A protein surface made mostly of loops poses an awkward chemical problem: exposed backbone, charges and nonpolar side chains lie close together, and a binder must compensate for the water it strips from each polar group. The site considered here, on the HTH-type transcriptional repressor YtrA from Bacillota, was such a surface.

Target sequence: MLDFSELSLNTSEPVYAQINEFIKRQIFLGKVKKGEPLPSRREMATLLKINPNTAQRAFRALEDAGLVLTPKNTVSILYFDEELLLDIQREMTADIVAEFVKKLKENKLSLDEVMGLLQQEWEKGAKE

Starting nanobody (VHH): QVQLQESGGGLVQAGGSLRLSCAASGSISENNVTTWYRQAPGKQREWVATMTNDDLKIYASSVEGRFTLSRDNAKNTVYLQMNSLKPEDTAVYYCNLIQGDVEYWGQGTQVTVSS

Predicted starting complex, target first:
Amino acid sequence: MLDFSELSLNTSEPVYAQINEFIKRQIFLGKVKKGEPLPSRREMATLLKINPNTAQRAFRALEDAGLVLTPKNTVSILYFDEELLLDIQREMTADIVAEFVKKLKENKLSLDEVMGLLQQEWEKGAKE
Amino acid sequence: QVQLQESGGGLVQAGGSLRLSCAASGSISENNVTTWYRQAPGKQREWVATMTNDDLKIYASSVEGRFTLSRDNAKNTVYLQMNSLKPEDTAVYYCNLIQGDVEYWGQGTQVTVSS
Repeated sequence: MLDFSELSLNTSEPVYAQINEFIKRQIFLGKVKKGEPLPSRREMATLLKINPNTAQRAFRALEDAGLVLTPKNTVSILYFDEELLLDIQREMTADIVAEFVKKLKENKLSLDEVMGLLQQEWEKGAKE
Repeated sequence: QVQLQESGGGLVQAGGSLRLSCAASGSISENNVTTWYRQAPGKQREWVATMTNDDLKIYASSVEGRFTLSRDNAKNTVYLQMNSLKPEDTAVYYCNLIQGDVEYWGQGTQVTVSS
């Protein structure tokens, strides 16, 4: 189930984009499924301490991204096709790689050293 | 104010069927979303199925093809027909209704599927 208490909004990125990324991450982690309802716009605004217009903007962005379906005069429901799900998985996997690279650089590893280590680990798995 | 009453739970053999009802009373809007959840002992609540006010019906993959949503608008009741029941379907089933900004929960009904 969606739990916006896990989302801490920053001031450097648009609010609607942060909400969009949070929902994609919840889908990727399997914490929410297609068919689950979202909080209302008013409830989201209260939970995240944002104004109603910002919440409305966030819901429009979710609809435009194909992540939700909003039945007439009611709450939005998570509703996305398989192609979008695959795109989310690809995007979130790329984020994992980016974090991996960041940590390697913090440990002063060069690209050549990292590529060598990756090759060794990858070939272990390929023989199995 | 809305009140939800689930019914139709019970003990059934594997392969059997049950029909759950979620009867809503009070100030019911035509524009609502009804959702079924279930919770087995020691596990987190799991989404089962959602019915929108325009009759879109969406099911969790674990129950698709076995469970069917329907409703009777005159009685403000949503039904969950559960066929080909398995022991892993054993749980307390909760009805959830959202209309406007408000979410309502029923008390739950126990479903037990014996092997």

All structures and binding effects described here were model predictions, not experimental findings. Residues were numbered sequentially along each chain, without an antibody numbering scheme. Each candidate was made from, and compared with, the best design up to that point, called the template. The first template, the starting nanobody, could not be placed reliably on YtrA.

## Candidate 1

The pair p.Thr52Gly + p.Ile98Thr was likely detrimental to binding, relative to the template. It removed a side chain from CDR2 and made one in CDR3 smaller and more polar. Neither design had a dependable binding mode, so contacts could not explain the decline.

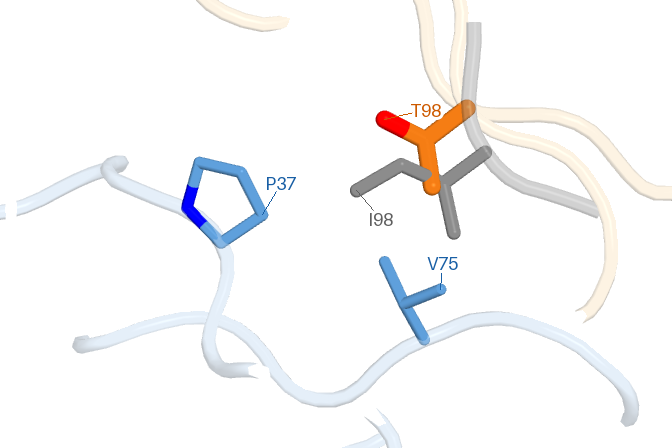
The p.Ile98Thr replacement, with the old side chain in gray, the new one in orange, and target Pro37 and Val75 in blue. In every panel, a dashed line is a polar contact in that particular model; the text counts only contacts that most of the models share.

## Candidate 2

Evaluated p.Thr35Lys + p.Thr50Phe. This binder was predicted to bind more weakly than the template. Small hydroxyl-bearing residues in CDR1 and CDR2 gave way to a long cation and an aromatic ring, and placement remained uncertain.

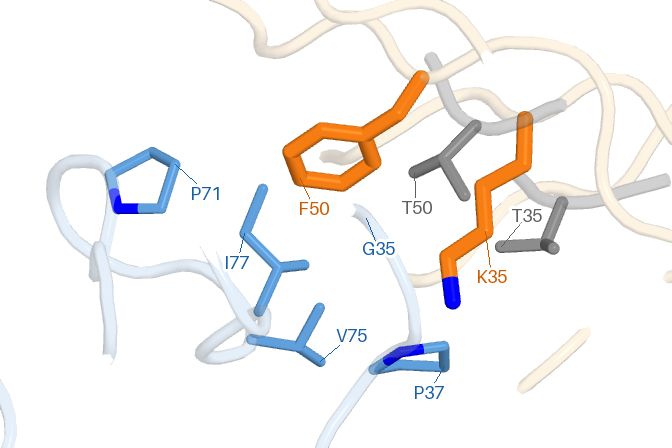
The p.Thr35Lys + p.Thr50Phe replacements with target Gly35, Pro37, Pro71, Val75 and Ile77.

## Candidate 3

With p.Asp101Thr in place, the binder underperformed the template in the model. Removing this negative charge from CDR3 yielded no credible interface to interpret.

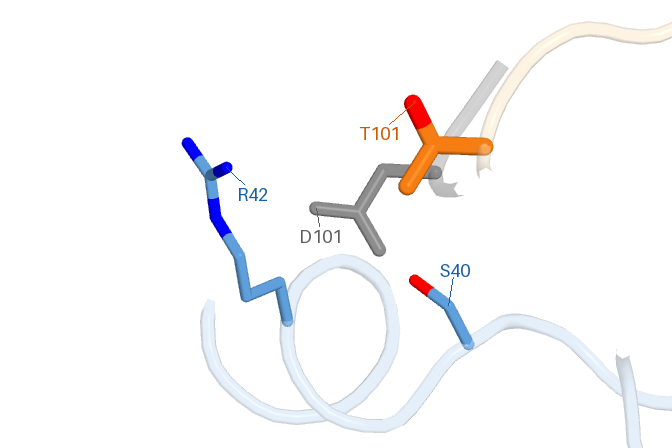
The p.Asp101Thr replacement with target Ser40 and Arg42.

## Candidate 4

Relative to the template, p.Leu56Gly was predicted to be detrimental to binding. Glycine took nonpolar surface from CDR2 and allowed more backbone freedom, but with the complex unresolved, the cause stayed open.

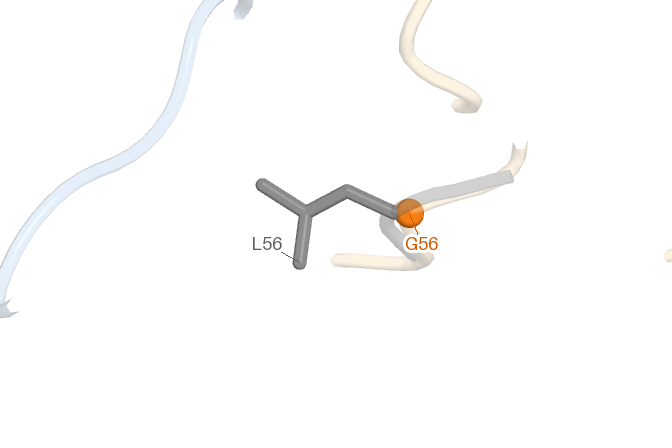
The p.Leu56Gly replacement, with the old binder overlaid on the new pose and no target residue near enough to draw.

## Candidate 5

Evaluated p.Asn53Phe + p.Asp54Gln. Computed binding was weaker than the template's. CDR2 gained a ring and lost a charge without settling on the target, and the starting nanobody remained the template.

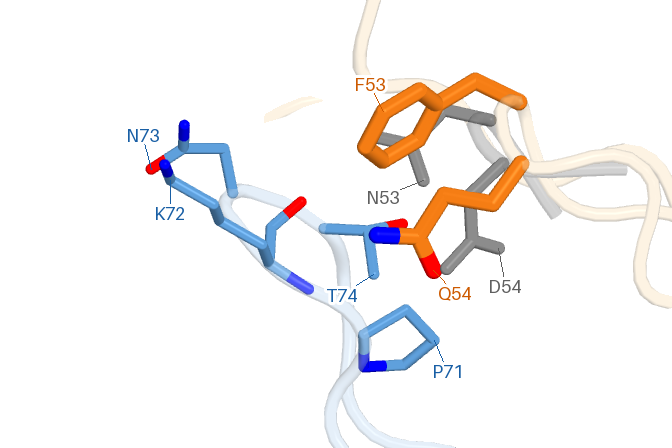
The p.Asn53Phe + p.Asp54Gln replacements with target Pro71, Lys72, Asn73 and Thr74.

## Candidate 6

With p.Val33Leu + p.Ile98Phe in place, the binder was predicted to outperform the template by a wide margin. A well-defined complex appeared. Leu33 in CDR1 rested against target Thr74 and Ile77, while Phe98 in CDR3 covered target Pro37 and Val75.

The larger hydrophobic side chains plausibly reached nonpolar surface that their shorter, beta-branched predecessors could not bury. Their separate contributions were unknown, and both were carried forward.

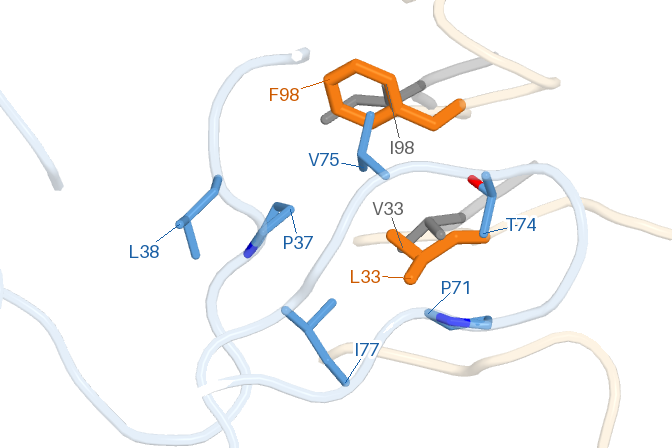
The p.Val33Leu + p.Ile98Phe replacements with target Pro37, Thr74, Val75 and Ile77.

## Candidate 7

The replacement p.Ile58Phe was likely beneficial for binding, relative to the template. In CDR2, isoleucine had touched target Gly35 and Tyr79; phenylalanine kept both and added target Lys34 and Ile77. The broad ring seemed suited to spanning these two stretches of the target chain.

In the framework, Ser61 gained a hydrogen bond and Glu64 a salt bridge, both with target Lys33. Binder Asn31, Leu56 and Phe98 lost contact with target Asn73, Tyr79 and Pro37, respectively, apparently an affordable trade. This candidate became the template.

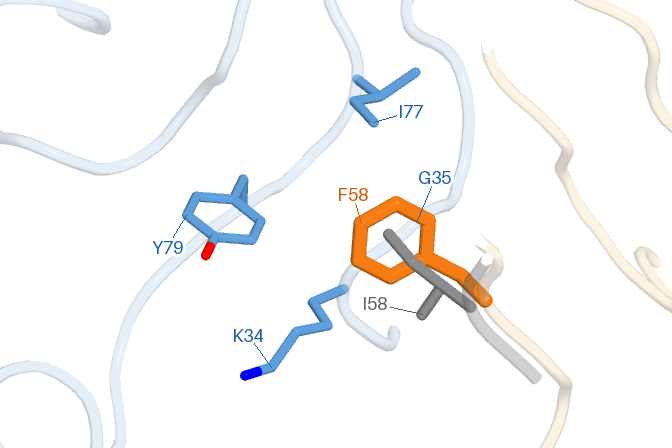
The p.Ile58Phe replacement with target Lys34, Gly35, Ile77 and Tyr79.

## Candidate 8

Evaluated p.Asn31Asp + p.Thr35Asp. This binder was expected to bind far more weakly than the template. Binder Asn31 had lain against target Lys72, and binder Thr35 against target Pro37; afterward no reliable complex remained. Burying a carboxylate against proline may have been costly, although neither replacement was tested alone.

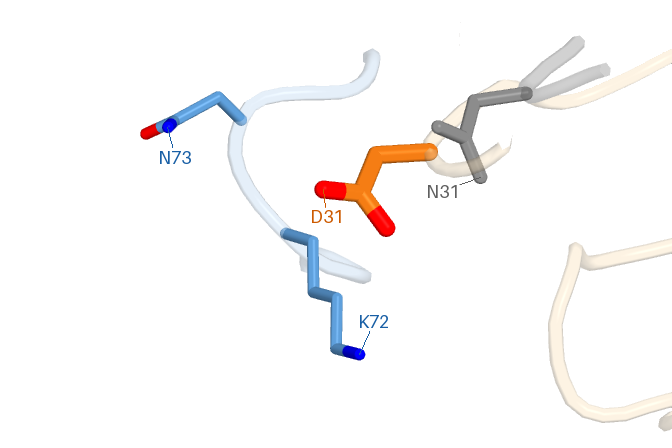
The p.Asn31Asp replacement with target Lys72 and Asn73.

## Candidate 9

With p.Phe58Leu in place, the binder fell short of the template in predicted binding. Leucine kept target Gly35 and Tyr79 but lost Lys34 and Ile77, and the bonds from binder Ser61 and Glu64 to target Lys33 disappeared. The contacts resembled those seen with isoleucine, suggesting that the ring's size and shape mattered beyond hydrophobicity alone.

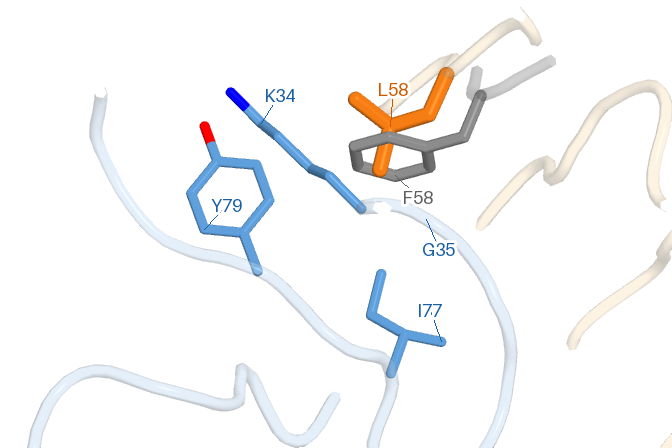
The p.Phe58Leu replacement with target Lys34, Gly35, Ile77 and Tyr79.

## Candidate 10

Relative to the template, p.Phe58Arg was predicted to be severely detrimental to binding. The nanobody could no longer be positioned with confidence. A flexible cation was probably a poor substitute for a ring lying on target Ile77 and Tyr79, especially beside the target's positively charged Lys34.

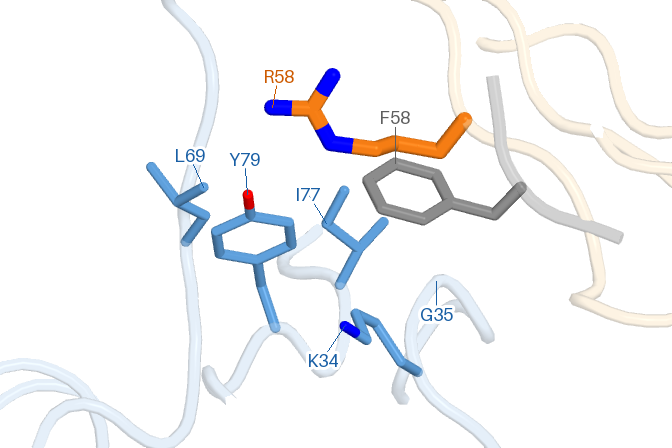
The p.Phe58Arg replacement with target Lys34, Gly35, Leu69, Ile77 and Tyr79.

## Candidate 11

Evaluated p.Phe98Tyr. This binder was modelled as binding more strongly than the template. Tyrosine preserved phenylalanine's contact with target Val75 and added both packing and a hydrogen bond with target Glu43, in a helix. Its backbone also formed a hydrogen bond to target Thr74.

The hydroxyl apparently supplied a donor for the carboxylate while the ring kept its nonpolar partner. Tyr98 joined Leu33 and Phe58 in the template.

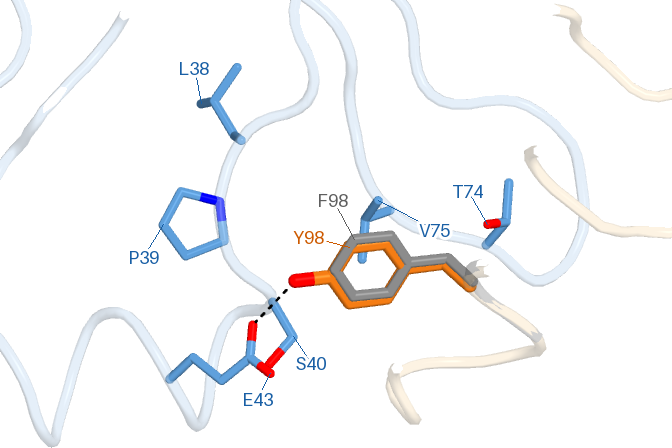
The p.Phe98Tyr replacement with target Glu43, Thr74 and Val75.

## Candidate 12

With p.Asn31Leu + p.Asp101Trp in place, the binder roughly matched the template in predicted binding. Asp101 had only grazed target Ser40, whereas tryptophan lay across target Asn73, Thr74 and Val75 and hydrogen-bonded to the Thr74 backbone.

However, binder position 31 lost target Lys72, and binder Tyr98 and Gly100 lost their backbone hydrogen bonds to target Thr74 and Asn73. Gains and losses may have cancelled, and the template was kept.

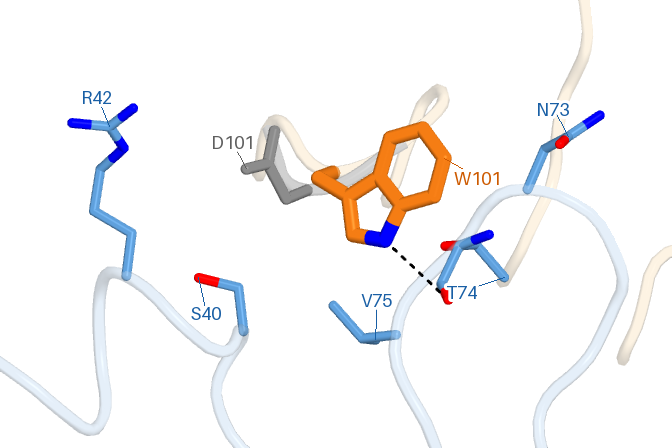
The p.Asp101Trp replacement with target Ser40, Arg42, Asn73, Thr74 and Val75.

## Candidate 13

The pair p.Leu33Asn + p.Thr50Ser was likely very detrimental to binding, relative to the template. Binder Ser50 retained threonine's hydrogen bond to the target Gly35 backbone. Binder Asn33 still touched target Thr74 but no longer Ile77. This pointed to a polar amide serving poorly where leucine had met hydrocarbon, though losing the threonine methyl could also have contributed.

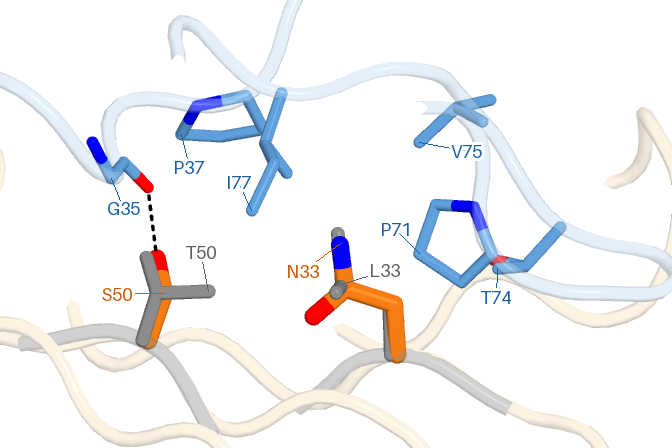
The p.Leu33Asn + p.Thr50Ser replacements with target Gly35, Pro37, Thr74 and Ile77.

## Candidate 14

Evaluated p.Tyr98Ile. Computed binding was much weaker than the template's. Restoring the starting residue kept the contact with target Val75 but gave up those with Glu43 and Thr74. Binder Leu33 and Phe58 were still present, so the drop supported a substantial role for tyrosine itself.

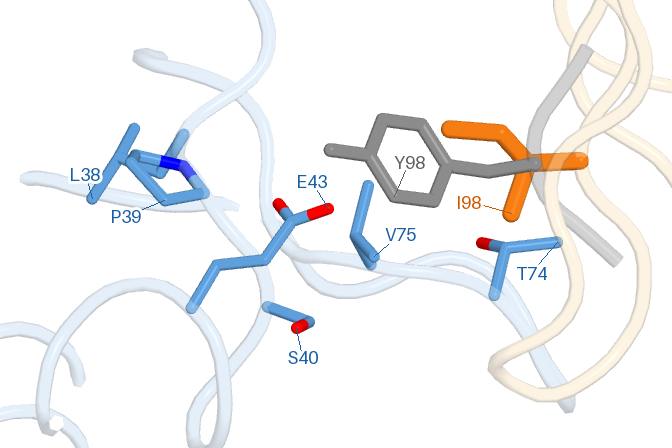
The p.Tyr98Ile replacement with target Glu43, Thr74 and Val75.

## Candidate 15

With p.Asp101Gly in place, the binder was predicted to underperform the template. Aspartate's own contact had been marginal, and glycine made no lasting one. Yet binder Tyr98 lost its hydrogen bond to target Glu43, and binder Thr35 and Trp47 left target Pro37 and Met1. Added flexibility in CDR3 may have unsettled the wider interface.

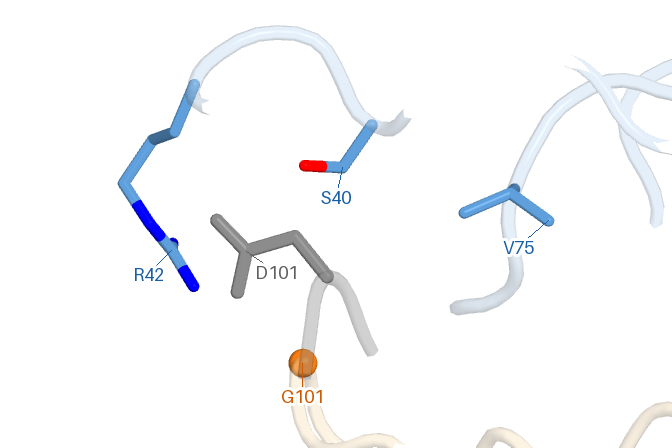
The p.Asp101Gly replacement with target Ser40, Arg42 and Val75.

## Candidate 16

Relative to the template, p.Leu33Asp + p.Asp101Ser was expected to harm binding greatly. No trustworthy binding mode survived. A charge where leucine had met target Thr74 and Ile77 was a plausible cause, consistent with the asparagine result, but the serine's share could not be separated.

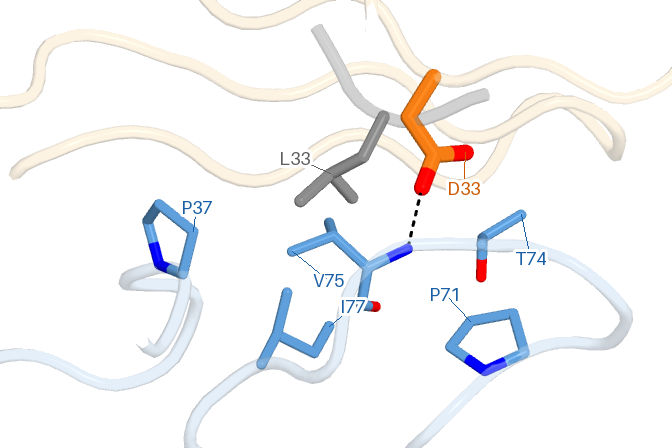
The p.Leu33Asp replacement with target Pro37, Pro71, Thr74, Val75 and Ile77.

## Candidate 17

Evaluated p.Thr52Val. This binder was predicted to bind about as strongly as the template. Valine, similar in shape to threonine, sat against target Pro71 just as threonine had, suggesting that the hydroxyl was dispensable. The replacement was not carried forward.

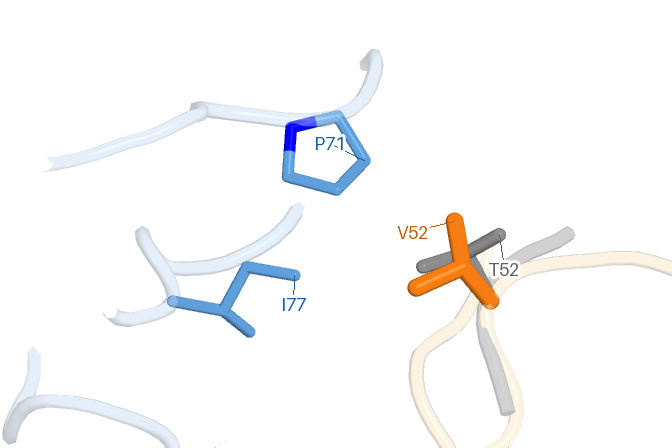
The p.Thr52Val replacement with target Pro71 and Ile77.

## Candidate 18

With p.Asn31Thr + p.Asp101His in place, the binder underperformed the template in the model. Binder position 31 moved from target Lys72 to Asn73, and His101 reached target Thr74. Meanwhile binder Leu33 lost target Thr74, binder Trp47 lost target Met1, and binder Tyr59 lost its backbone hydrogen bond to target Lys33. Like tryptophan, histidine may have won contact at the expense of existing ones, though neither was tested alone.

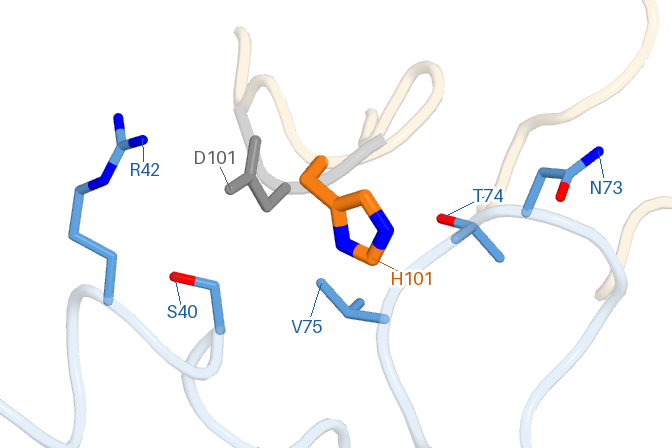
The p.Asp101His replacement with target Ser40, Arg42, Asn73, Thr74 and Val75.

## The resulting design

Candidate 11 was the best overall. It carried p.Val33Leu + p.Ile58Phe + p.Ile98Tyr, had a confidently modelled interface, and was predicted to bind far better than the starting nanobody.

Final sequence: QVQLQESGGGLVQAGGSLRLSCAASGSISENNLTTWYRQAPGKQREWVATMTNDDLKFYASSVEGRFTLSRDNAKNTVYLQMNSLKPEDTAVYYCNLYQGDVEYWGQGTQVTVSS

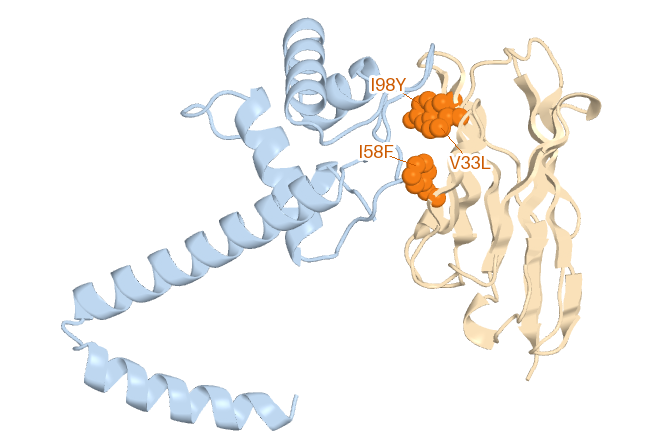
The final complex, with YtrA in pale blue, the binder in pale orange, and the side chains that differ from the start as orange spheres.

## What the predictions favored

The predictions favored three anchors on the binder: a nonpolar leucine at 33 against target Thr74 and Ile77; an aromatic ring at 58 across target Lys34, Gly35, Ile77 and Tyr79; and tyrosine at 98, combining packing on target Val75 with a hydrogen bond to Glu43.

Polar contacts supported them. Binder Tyr59, Ser61 and Glu64 held target Lys33, while binder Thr50 and Gly100 bonded to the target backbone at Gly35 and Asn73. Binder position 52 accepted threonine or valine.

On the binder, the predictions argued against the aliphatic residues tried at 58 and 98, arginine at 58, and glycine at 101. Paired replacements suggested, less directly, avoiding polar or charged residues at 33 and acids at 31 and 35 together. Pairs that placed a larger ring at 101 made new contacts but brought no predicted gain.